# Nanobody variants against the OB-fold tRNA/helicase-type domain from Desulfatibacillum

One arginine, on a strand of the target, is the residue to know first at this site: the starting nanobody meets it with a negative charge, an aromatic ring and its own backbone. The target is a nucleic acid binding OB-fold protein of the tRNA/helicase type, from Desulfatibacillum, and the sequence shown may be one domain of it. OB folds commonly bind nucleic acids. Every structure and every outcome on this page is computed, and none has been measured.

Target sequence: MEPEVWEKGCMESDRIRWCEDGRYVKACGRVIIIHTPPTKSGKRVMFITLEDARGLFDVTVFENVSKRCAKIVLSQTVLVVEGVVNRFGLRGVSILARNIRASRRAND

Starting nanobody, the first parent: EVQLVESGGGLVQAGGSLRLSCVASGIDIDDHFLAWYRQPPGNERDWVATIVEEVTNYADSVKGRFTVSRDNAKNTLYLQMNSLEPEDTATYYCWDYDEKIWGQGTLVTVSS

Here is the predicted structure of the unmutated complex.
């Protein structure tokens, strides 16, 4: 079974790139990069780049969500992310994550 | 158990301002993703603004005129609407992405 068959309702990365601000979406991808830069507030923010069959998409995880999901994000190969699309600058797009979980059946 | 109650709507002249409130009970709004939607008469609900932590996003039609904010101590979400146009006439709803509930709505009528 292909992972995308198991995770119905996922938006592909090439659609996320052009998705309107404020839309609630569900996406699935393989973890490529995790970055936790220092912030002015001192609050923990996690940035994740995920990959699906169509390319890359970015996820922003604020402290409340990262407290619940950091272990999953750091230990799992494929994630399912639900959240709100945020467009910034000229071409920046990120999903502001509300929920992150491991993708079932997609793990090696 | 969870309720969202909007208020602050009314009749206003074009170019005017209104501030809408959405008071939440049964949840802590600091922990939830929240949005404003609006439904013009005879039309579908349209997204207006979303607030996620410190990040706010707006529909193109309201950017620069509307501001979403919240007061966690009062458990209240706000929508400040300036430079109102007749096309802003609608029933305004707050929406909780986590609970998947709407408030009852508050009517805003903008006359020319």
């Amino acid at each position: 079974m292909e992972p995308e068959v198991w995770e119905k309702g996922c938006m592909e990365s090439d659609r996320i790139r052009w998705c309107e601000d404020g839309r609630y979406v569900k996406a699935c991808g393989r973890v490529i990069i995790i970055h936790t830069p220092p912030t002015k507030s001192g609050k923990r923010v996690m940035f994740i780049t995920l990959e699906d069959a169509r390319g890359l998409f970015d996820v922003t995880v604020f402290e409340n969500v990262s407290k619940r999901c950091a272990k999953i994000v750091l230990s799992q190969t494929v994630l399912v992310v639900e959240g709100v699309v945020n467009r910034f600058g000229l071409r920046g797009v990120s999903i502001l994550a509300r929920n992150i979980r491991a993708s079932r059946r997609a793990n090696d | 158990e969870v309720q969202l109650v909007e208020s602050g709507g009314g009749l206003v002249q074009a170019g005017g301002s209104l501030r809408l409130s959405c008071v939440a009970s049964g949840i802590d709004i600091d922990d939830h993703f929240l949005a404003w939607y609006r439904q013009p008469p005879g039309n579908e609900r349209d997204w207006v603004a979303t607030i996620v932590e410190e990040v706010t996003n707006y529909a193109d039609s309201v950017k620069g005129r509307f501001t979403v904010s919240r007061d966690n101590a009062k458990n209240t979400l706000y929508l400040q609407m300036n430079s109102l146009e007749p096309e802003d006439t609608a029933t305004y709803y707050c929406w909780d992405y986590d609970e998947k509930i709407w408030g009852q709505g508050t009517l805003v009528t903008v006359s020319s």

Numbering runs sequentially along each chain, so nanobody positions don't follow an antibody scheme.

The arginine is target R98. In the starting model, binder D98 in CDR3 forms a salt bridge with it, the backbone of D31 in CDR1 hydrogen-bonds to it, and F33 in CDR1 lies against it and its strand neighbor A97. CDR2 covers the other side: V52 and V55 meet target F62 and L96, E53 hydrogen-bonds to N64, and N57 hydrogen-bonds to N86. Y97 in CDR3 reaches Y24, V84 and the backbone of G22.

## F to Y at 33, V to L at 52, N to L at 57

Under F to Y at position 33, V to L at position 52 and N to L at position 57, binding to the target is predicted to be worse, so the parent stays. In the parent, F33 sits against target V84, A97 and R98, V52 against F62, V84 and L96, and N57 bonds to N86 beside D21. The variant's model is too uncertain to read new contacts from. Crowding by the bulkier leucine at 52 is one possible reason, but three swaps came together.

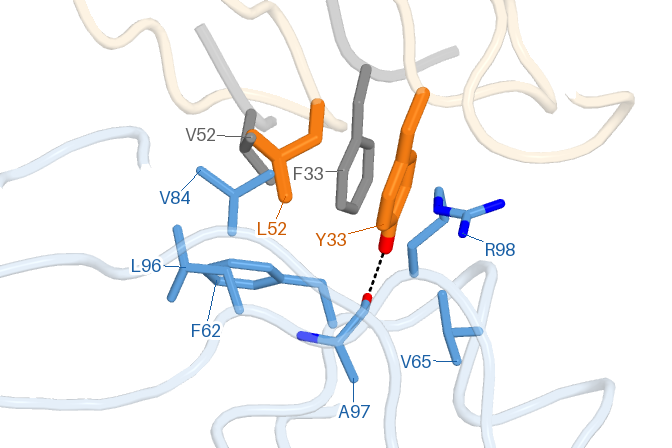
F to Y at position 33 and V to L at position 52, old side chains in gray and new ones in orange, with target residues including F62, V84, L96 and R98 in blue. Only one of the repeated predictions is pictured each time, with dashes for its possible hydrogen bonds; only those that persist from model to model count as bonds in the text.

## F to Y at 33, E to M at 53, D to E at 98

What the variant with F to Y at position 33, E to M at position 53 and D to E at position 98 does to binding, relative to the parent, is reduce it, according to the predictions. The parent is kept. Its E53 hydrogen-bonds to target N64 and touches F62, while D98 pairs with R98. No reliable arrangement emerges for the new side chains. Methionine can't replace glutamate's charge or hydrogen bonding, which may contribute, though the swaps aren't separated.

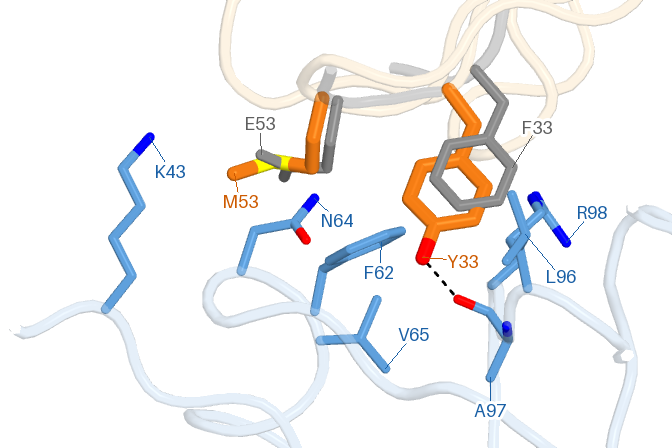
F to Y at position 33 and E to M at position 53, near target residues including F62, N64, A97 and R98.

## F to N at 33, V to A at 52

It would seem that F to N at position 33 with V to A at position 52 leaves predicted affinity for the target lower, and the parent is unchanged. Both parent side chains are hydrophobic and share V84, with F33 also on A97 and R98 and V52 on F62 and L96. The variant's interface can't be modelled with confidence. Asparagine is small and polar where a phenylalanine ring was, a likely cost, although the alanine arrived with it.

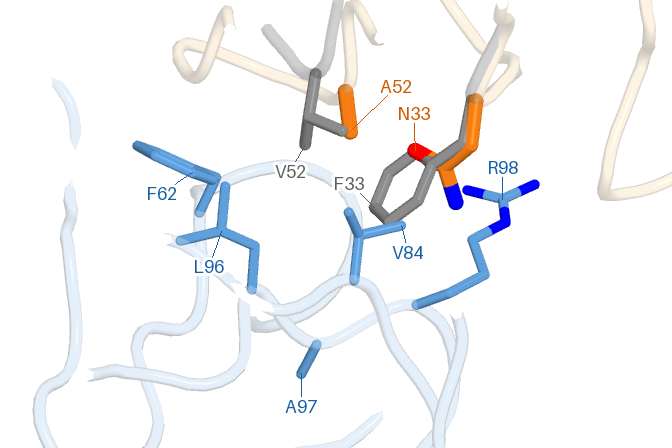
F to N at position 33 and V to A at position 52, with the variant laid onto the parent's pose beside target F62, V84, L96, A97 and R98.

## N to H at 57, Y to S at 97, D to N at 98

Under N to H at position 57, Y to S at position 97 and D to N at position 98, binding to the target is expected to be worse, and the parent stays in place. Two of these positions are in CDR3: Y97 rests on target Y24 and V84 and bonds to the backbone of G22, and D98 holds R98. The new contacts are unresolved. Asparagine has no charge to pair with the arginine, a plausible part of the loss among three simultaneous swaps.

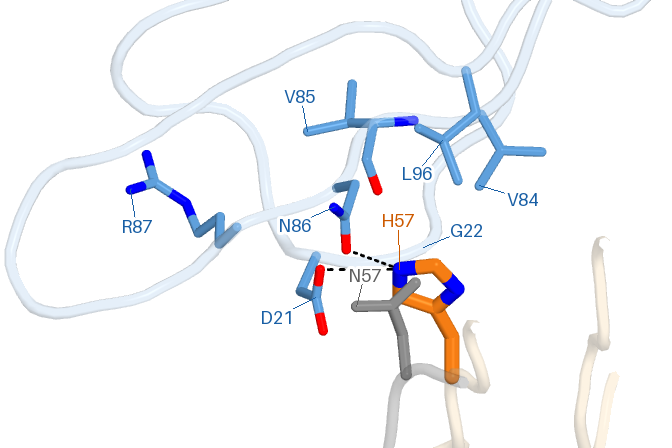
N to H at position 57, with target residues including D21, G22, V84 and N86.

## F to W at 33, N to L at 57

What the variant with F to W at position 33 and N to L at position 57 does to binding, relative to the parent, is improve it, by prediction. It becomes the new parent, carrying W33 and L57. W33 keeps V84, A97 and R98 and adds L96. L57 gives up the hydrogen bond to N86 and the contact with D21, but still lies against N86. V52 loses its packing on F62 and L96. Tryptophan's larger aromatic surface may be what helps, though the leucine isn't tested apart from it.

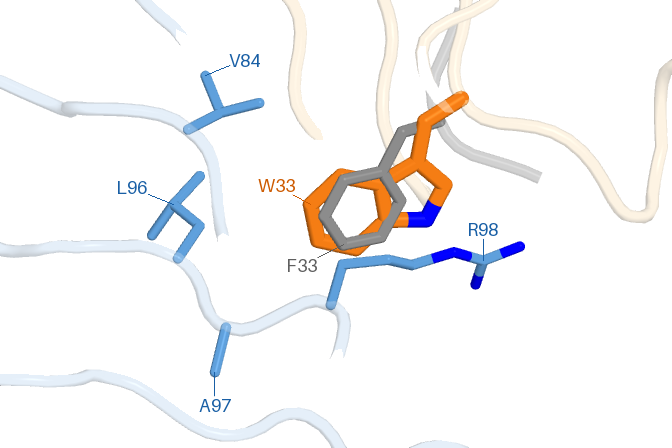
F to W at position 33, with target V84, L96, A97 and R98.

## L to Y at 57, Y to D at 97, D to F at 98

It would seem that L to Y at position 57, Y to D at position 97 and D to F at position 98 leave modelled affinity for the target lower, so W33 and L57 remain the parent's. The nanobody shifts on the target. Y57 now reaches D21, G22 and V84, D97 takes over the salt bridge with R98, and F98 moves onto N64 and V65. The shift also brings binder D31 near target E63, and repulsion between these two negative charges is a likely cost.

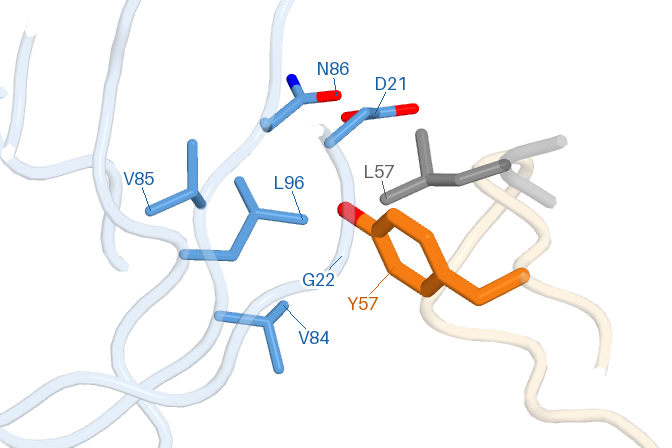
L to Y at position 57, with target residues including D21, G22, V84 and N86.

## V to A at 52, V to I at 55, L to F at 57

Under V to A at position 52, V to I at position 55 and L to F at position 57, binding to the target is predicted to be better. All three swaps carry forward into the new parent. F57 reaches D21, G22 and V84 as well as the N86 that L57 already touched. A52 has no steady contact, and I55 sits only lightly by F62 and L96. Y97 loses V84 and its bond to the G22 backbone. The wider reach of phenylalanine probably helps, but the three swaps can't be credited separately.

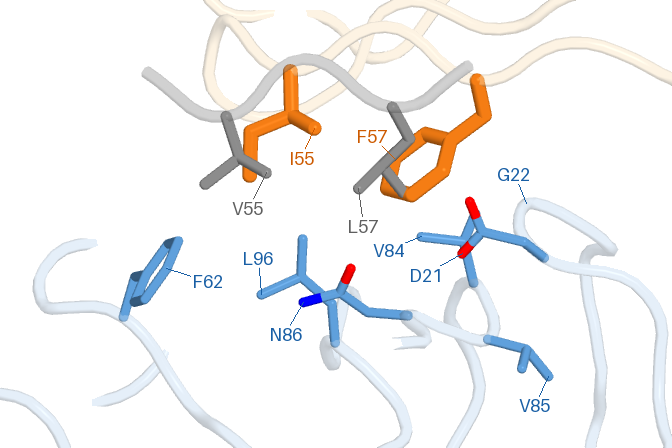
L to F at position 57 and V to I at position 55, with target residues including D21, G22, F62, N86 and L96.

## F to G at 57

What the F to G variant at position 57 does to binding, relative to the parent, is essentially nothing, as computed, and the parent keeps F57. The ring's contacts with D21, G22, V84 and N86 shrink to a light touch on D21 and G22. Others appear: W33 meets Y24, I55 meets N86, and the T50 side chain hydrogen-bonds to the backbone of G22. These may offset the missing ring.

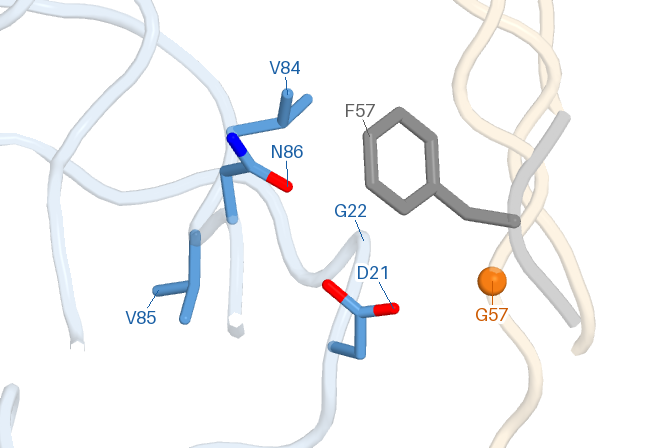
F to G at position 57, with target residues including D21, G22, V84 and N86.

## F to V at 57

It would seem that F to V at position 57 leaves predicted affinity for the target far lower, and F57 stays in the parent. V57 keeps only a faint contact with N86, and the whole nanobody shifts. W33 comes away from G83 and the backbone of D60 loses its hydrogen bond to E20, while W47 gains D21 and Y97 gains V84. Lost size alone can't be the reason, since glycine is smaller still and costs nothing in the predictions. The contacts leave that contrast open.

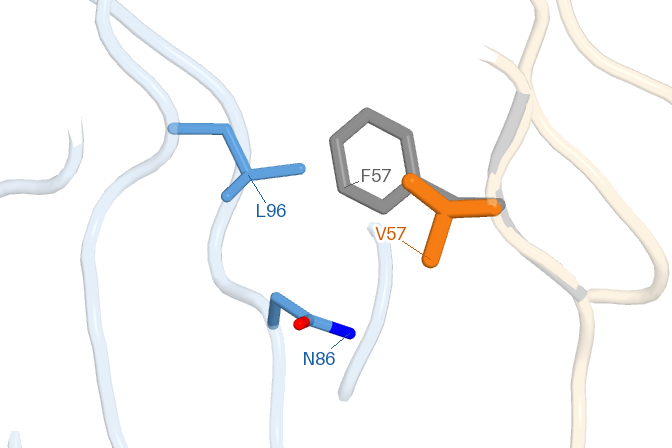
F to V at position 57, with the old binder laid onto the new pose beside target N86 and L96.

## W to A at 33, F to L at 57

Under W to A at position 33 and F to L at position 57, binding to the target is modelled as far worse, so both aromatic residues stay in the parent. W33 spans G83, V84, L96, A97 and R98, whereas A33 touches R98 alone. L57 keeps only N86 from the set held by F57. The pose shifts too, and E53 loses a salt bridge with R98. Losing the large indole at 33 is a likely contributor, but the leucine changes at the same time.

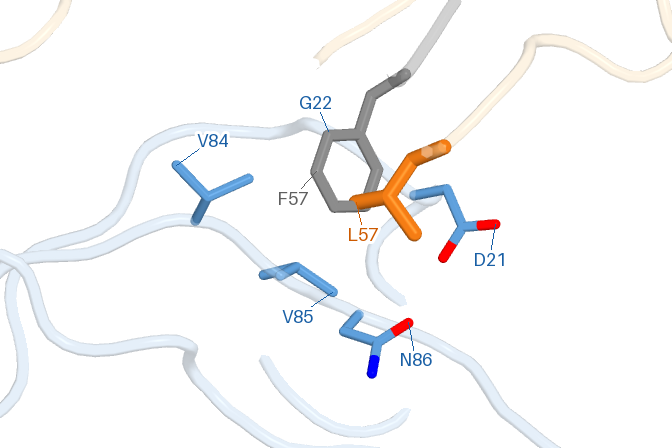
F to L at position 57, with target residues including D21, G22, V84 and N86.

## D to R at 31

What the D to R variant at position 31 does to binding, relative to the parent, is improve it, the predictions suggest. R31 joins the parent. The backbone of D31 had hydrogen-bonded to R98, and R31 instead hydrogen-bonds to N64 on a target helix. F57 adds L96 and Y97 adds R98, while E53 gives up its salt bridge with R98. Arginine is long and polar, which suits a reach to N64.

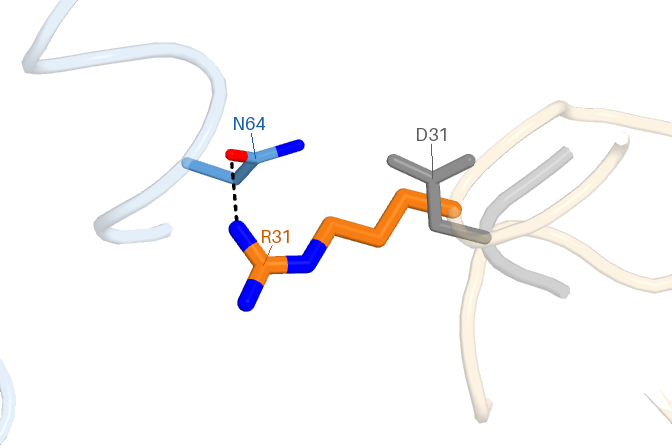
D to R at position 31, with target N64.

## F to I at 57, A to R at 59, Y to R at 97

It would seem that F to I at position 57, A to R at position 59 and Y to R at position 97 leave expected affinity for the target far lower, with the parent unchanged. F57 covers D21, G22, V84, N86 and L96, A59 lies lightly by E20, and Y97 rests on Y24 and R98. The variant's own contacts stay undetermined. An arginine at 97 would bring positive charge toward R98, a possible penalty, though any of the three swaps could matter.

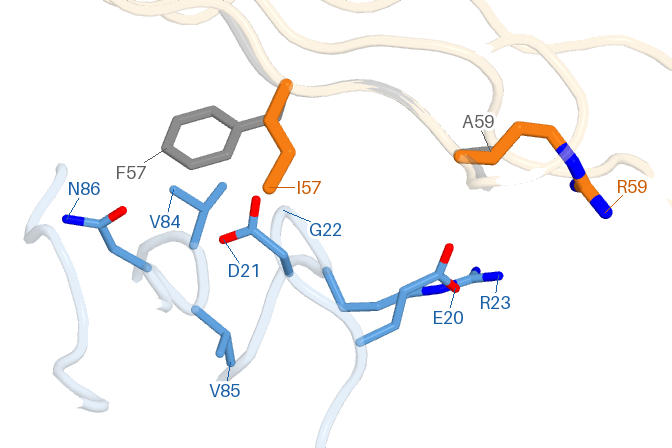
F to I at position 57 and A to R at position 59, with the variant laid onto the parent's pose near target residues including E20, D21, V84 and N86.

## T to P at 56

Under T to P at position 56, binding to the target is predicted to be better, and P56 enters the parent. Neither T56 nor P56 makes a steady contact with the target. The one recorded change is nearby in the interface, where R31 now packs against N64 as well as hydrogen-bonding to it. Proline restricts the backbone, so a steadier CDR2 loop is a reasonable guess, but the contacts don't show it.

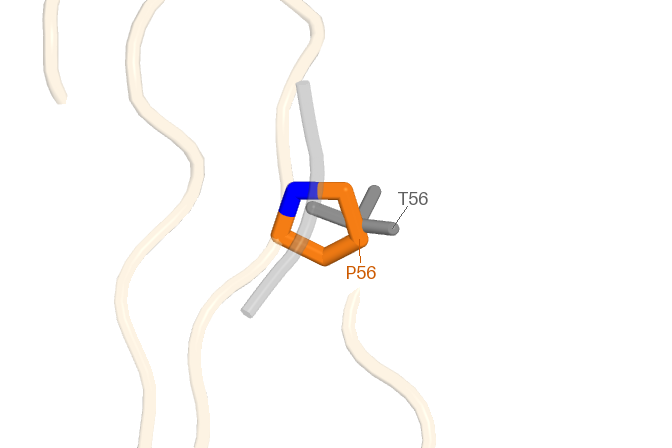
T to P at position 56, where no target residue is close enough to be drawn.

## Y to G at 58

What the Y to G variant at position 58 does to binding, relative to the parent, is reduce it by a wide margin, as modelled. Y58 stays. In the parent it only grazes target E20 and D21, and the glycine variant has no trustworthy pose to compare. Such light contact doesn't account for so large a drop. Glycine removes a big aromatic side chain and loosens the backbone, so the harm may lie within CDR2 itself.

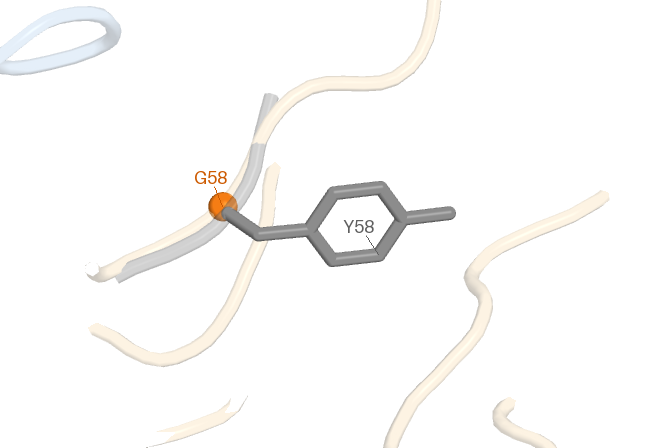
Y to G at position 58, with the variant laid onto the parent's pose and no target residue close enough to be drawn.

## K to D at 100

It would seem that K to D at position 100 leaves computed affinity for the target far lower, and K100 remains. This CDR3 lysine has just a slight contact with target E2, and where the aspartate would settle is unclear. The swap turns a positive charge into a negative one near a negative target residue, so repulsion is a plausible reason.

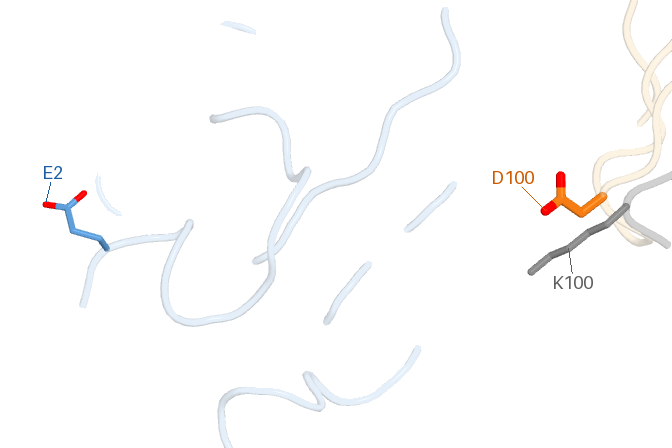
K to D at position 100, with target E2.

## R to H at 31, W to E at 33, Y to F at 97

Under R to H at position 31, W to E at position 33 and Y to F at position 97, binding to the target is expected to be far worse, and the parent holds. R31 is bonded to N64, W33 covers the strand residues from G83 and V84 across to L96, A97 and R98, and Y97 touches Y24 and R98. The variant gives no dependable replacement contacts. A charged glutamate suits W33's mostly hydrophobic surroundings poorly, but its share of the loss is unknown.

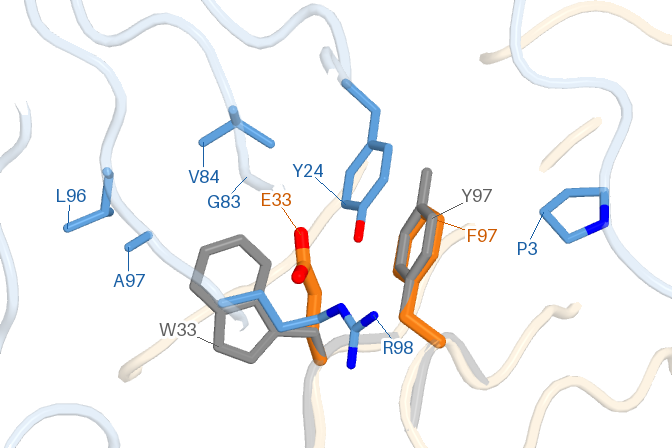
W to E at position 33 and Y to F at position 97, with the variant laid onto the parent's pose near target residues including Y24, V84, L96 and R98.

## D to W at 98

What the D to W variant at position 98 does to binding, relative to the parent, is reduce it greatly, by prediction. D98 is retained, along with its salt bridge to target R98. The tryptophan's position can't be modelled reliably. This is a single swap, and the simplest reading is that a neutral, bulky ring can't supply the negative charge that R98 pairs with.

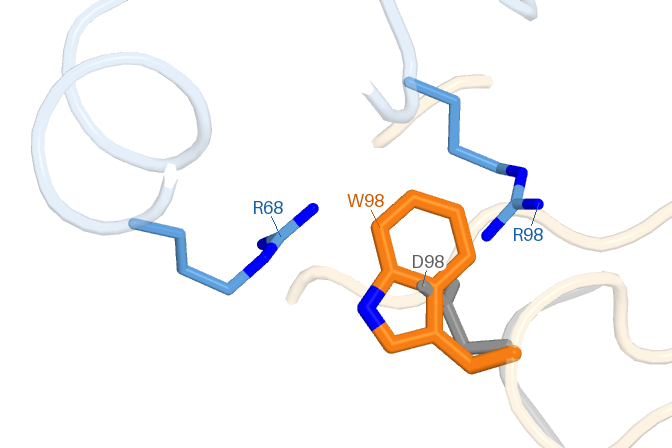
D to W at position 98, with the variant laid onto the parent's pose beside target R68 and R98.

## E to T at 53

It would seem that E to T at position 53 leaves predicted affinity for the target lower, so E53 stays. E53 hydrogen-bonds to N64 and packs against it, while T53 only brushes the same residue. R31 loses its packing on N64 too. Threonine is shorter and uncharged, which probably leaves it unable to hold N64 as glutamate does.

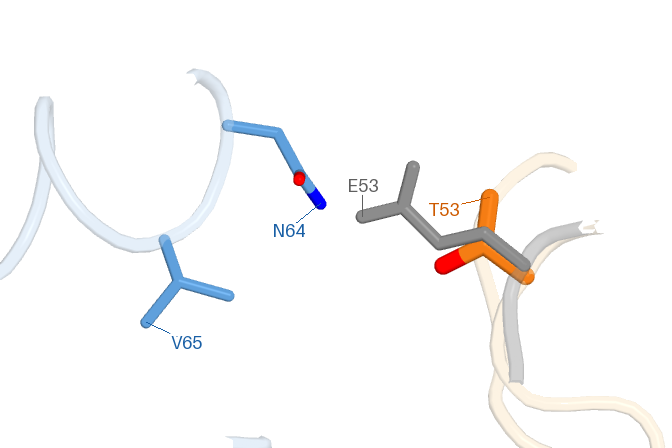
E to T at position 53, with target N64 and V65.

## R to I at 31

Under R to I at position 31, binding to the target is predicted to be far worse, and R31 stays. I31 has no side-chain hydrogen bond to offer N64, and its backbone bonds to R98 instead. E53 swings from N64 to a salt bridge with R98, and Y97 loses R98. The return of these R98 contacts doesn't make up for the loss of N64, which fits a need for a polar side chain here.

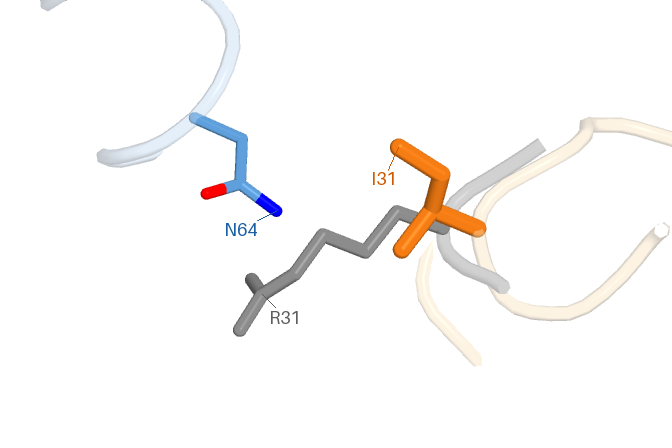
R to I at position 31, with target N64.

## The final design

The best design is the parent left after the last swap. It carries R31, W33, A52, I55, P56 and F57, and is predicted to bind far better than the starting nanobody. Its modelled interface is confident.

Final nanobody: EVQLVESGGGLVQAGGSLRLSCVASGIDIDRHWLAWYRQPPGNERDWVATIAEEIPFYADSVKGRFTVSRDNAKNTLYLQMNSLEPEDTATYYCWDYDEKIWGQGTLVTVSS

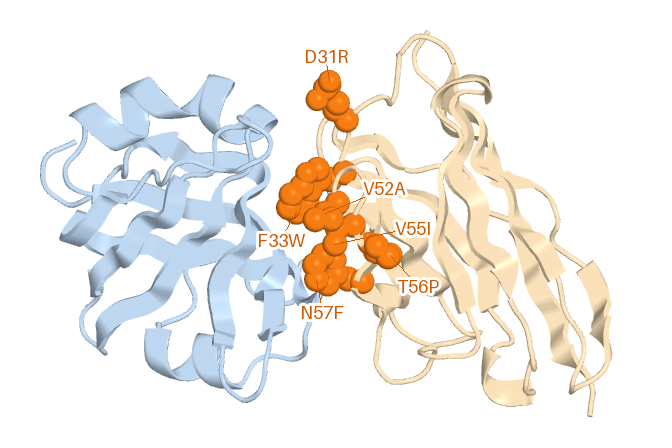
The whole final complex, with the target in pale blue, the binder in pale orange and the side chains that differ from the start as orange spheres.

## What this target wants from a binder

The predictions favor a binder that divides its work between the R98 strand and N64. At position 98, they favor aspartate, which pairs with target R98. Tryptophan alone is far worse there, and glutamate, asparagine and phenylalanine appear only in losing combinations.

At position 33, a large aromatic side chain looks best. Tryptophan arrives in an improved variant and covers V84, L96, A97 and R98, while tyrosine, asparagine, alanine and glutamate all sit in weaker ones, always with other swaps.

N64 calls for polar side chains that can reach it. Arginine at 31 and glutamate at 53 both hydrogen-bond to it in the final model. Isoleucine at 31 and threonine at 53 are each predicted to be worse on their own, the isoleucine by far.

Position 57 is harder to read. Phenylalanine makes the broadest contact, yet glycine does about as well and valine far worse, so neither size nor hydrophobicity gives a simple rule. Tyrosine at 97 stays throughout, but its replacements were never tried alone.

Some positions matter beyond their contacts. Proline at 56 helps without touching the target, and tyrosine at 58 seems necessary despite barely meeting it. Near E2, the predictions favor keeping lysine at 100 and avoiding negative charge. The small alanine at 52 and the isoleucine at 55 belong to an improved combination, so their separate value remains open.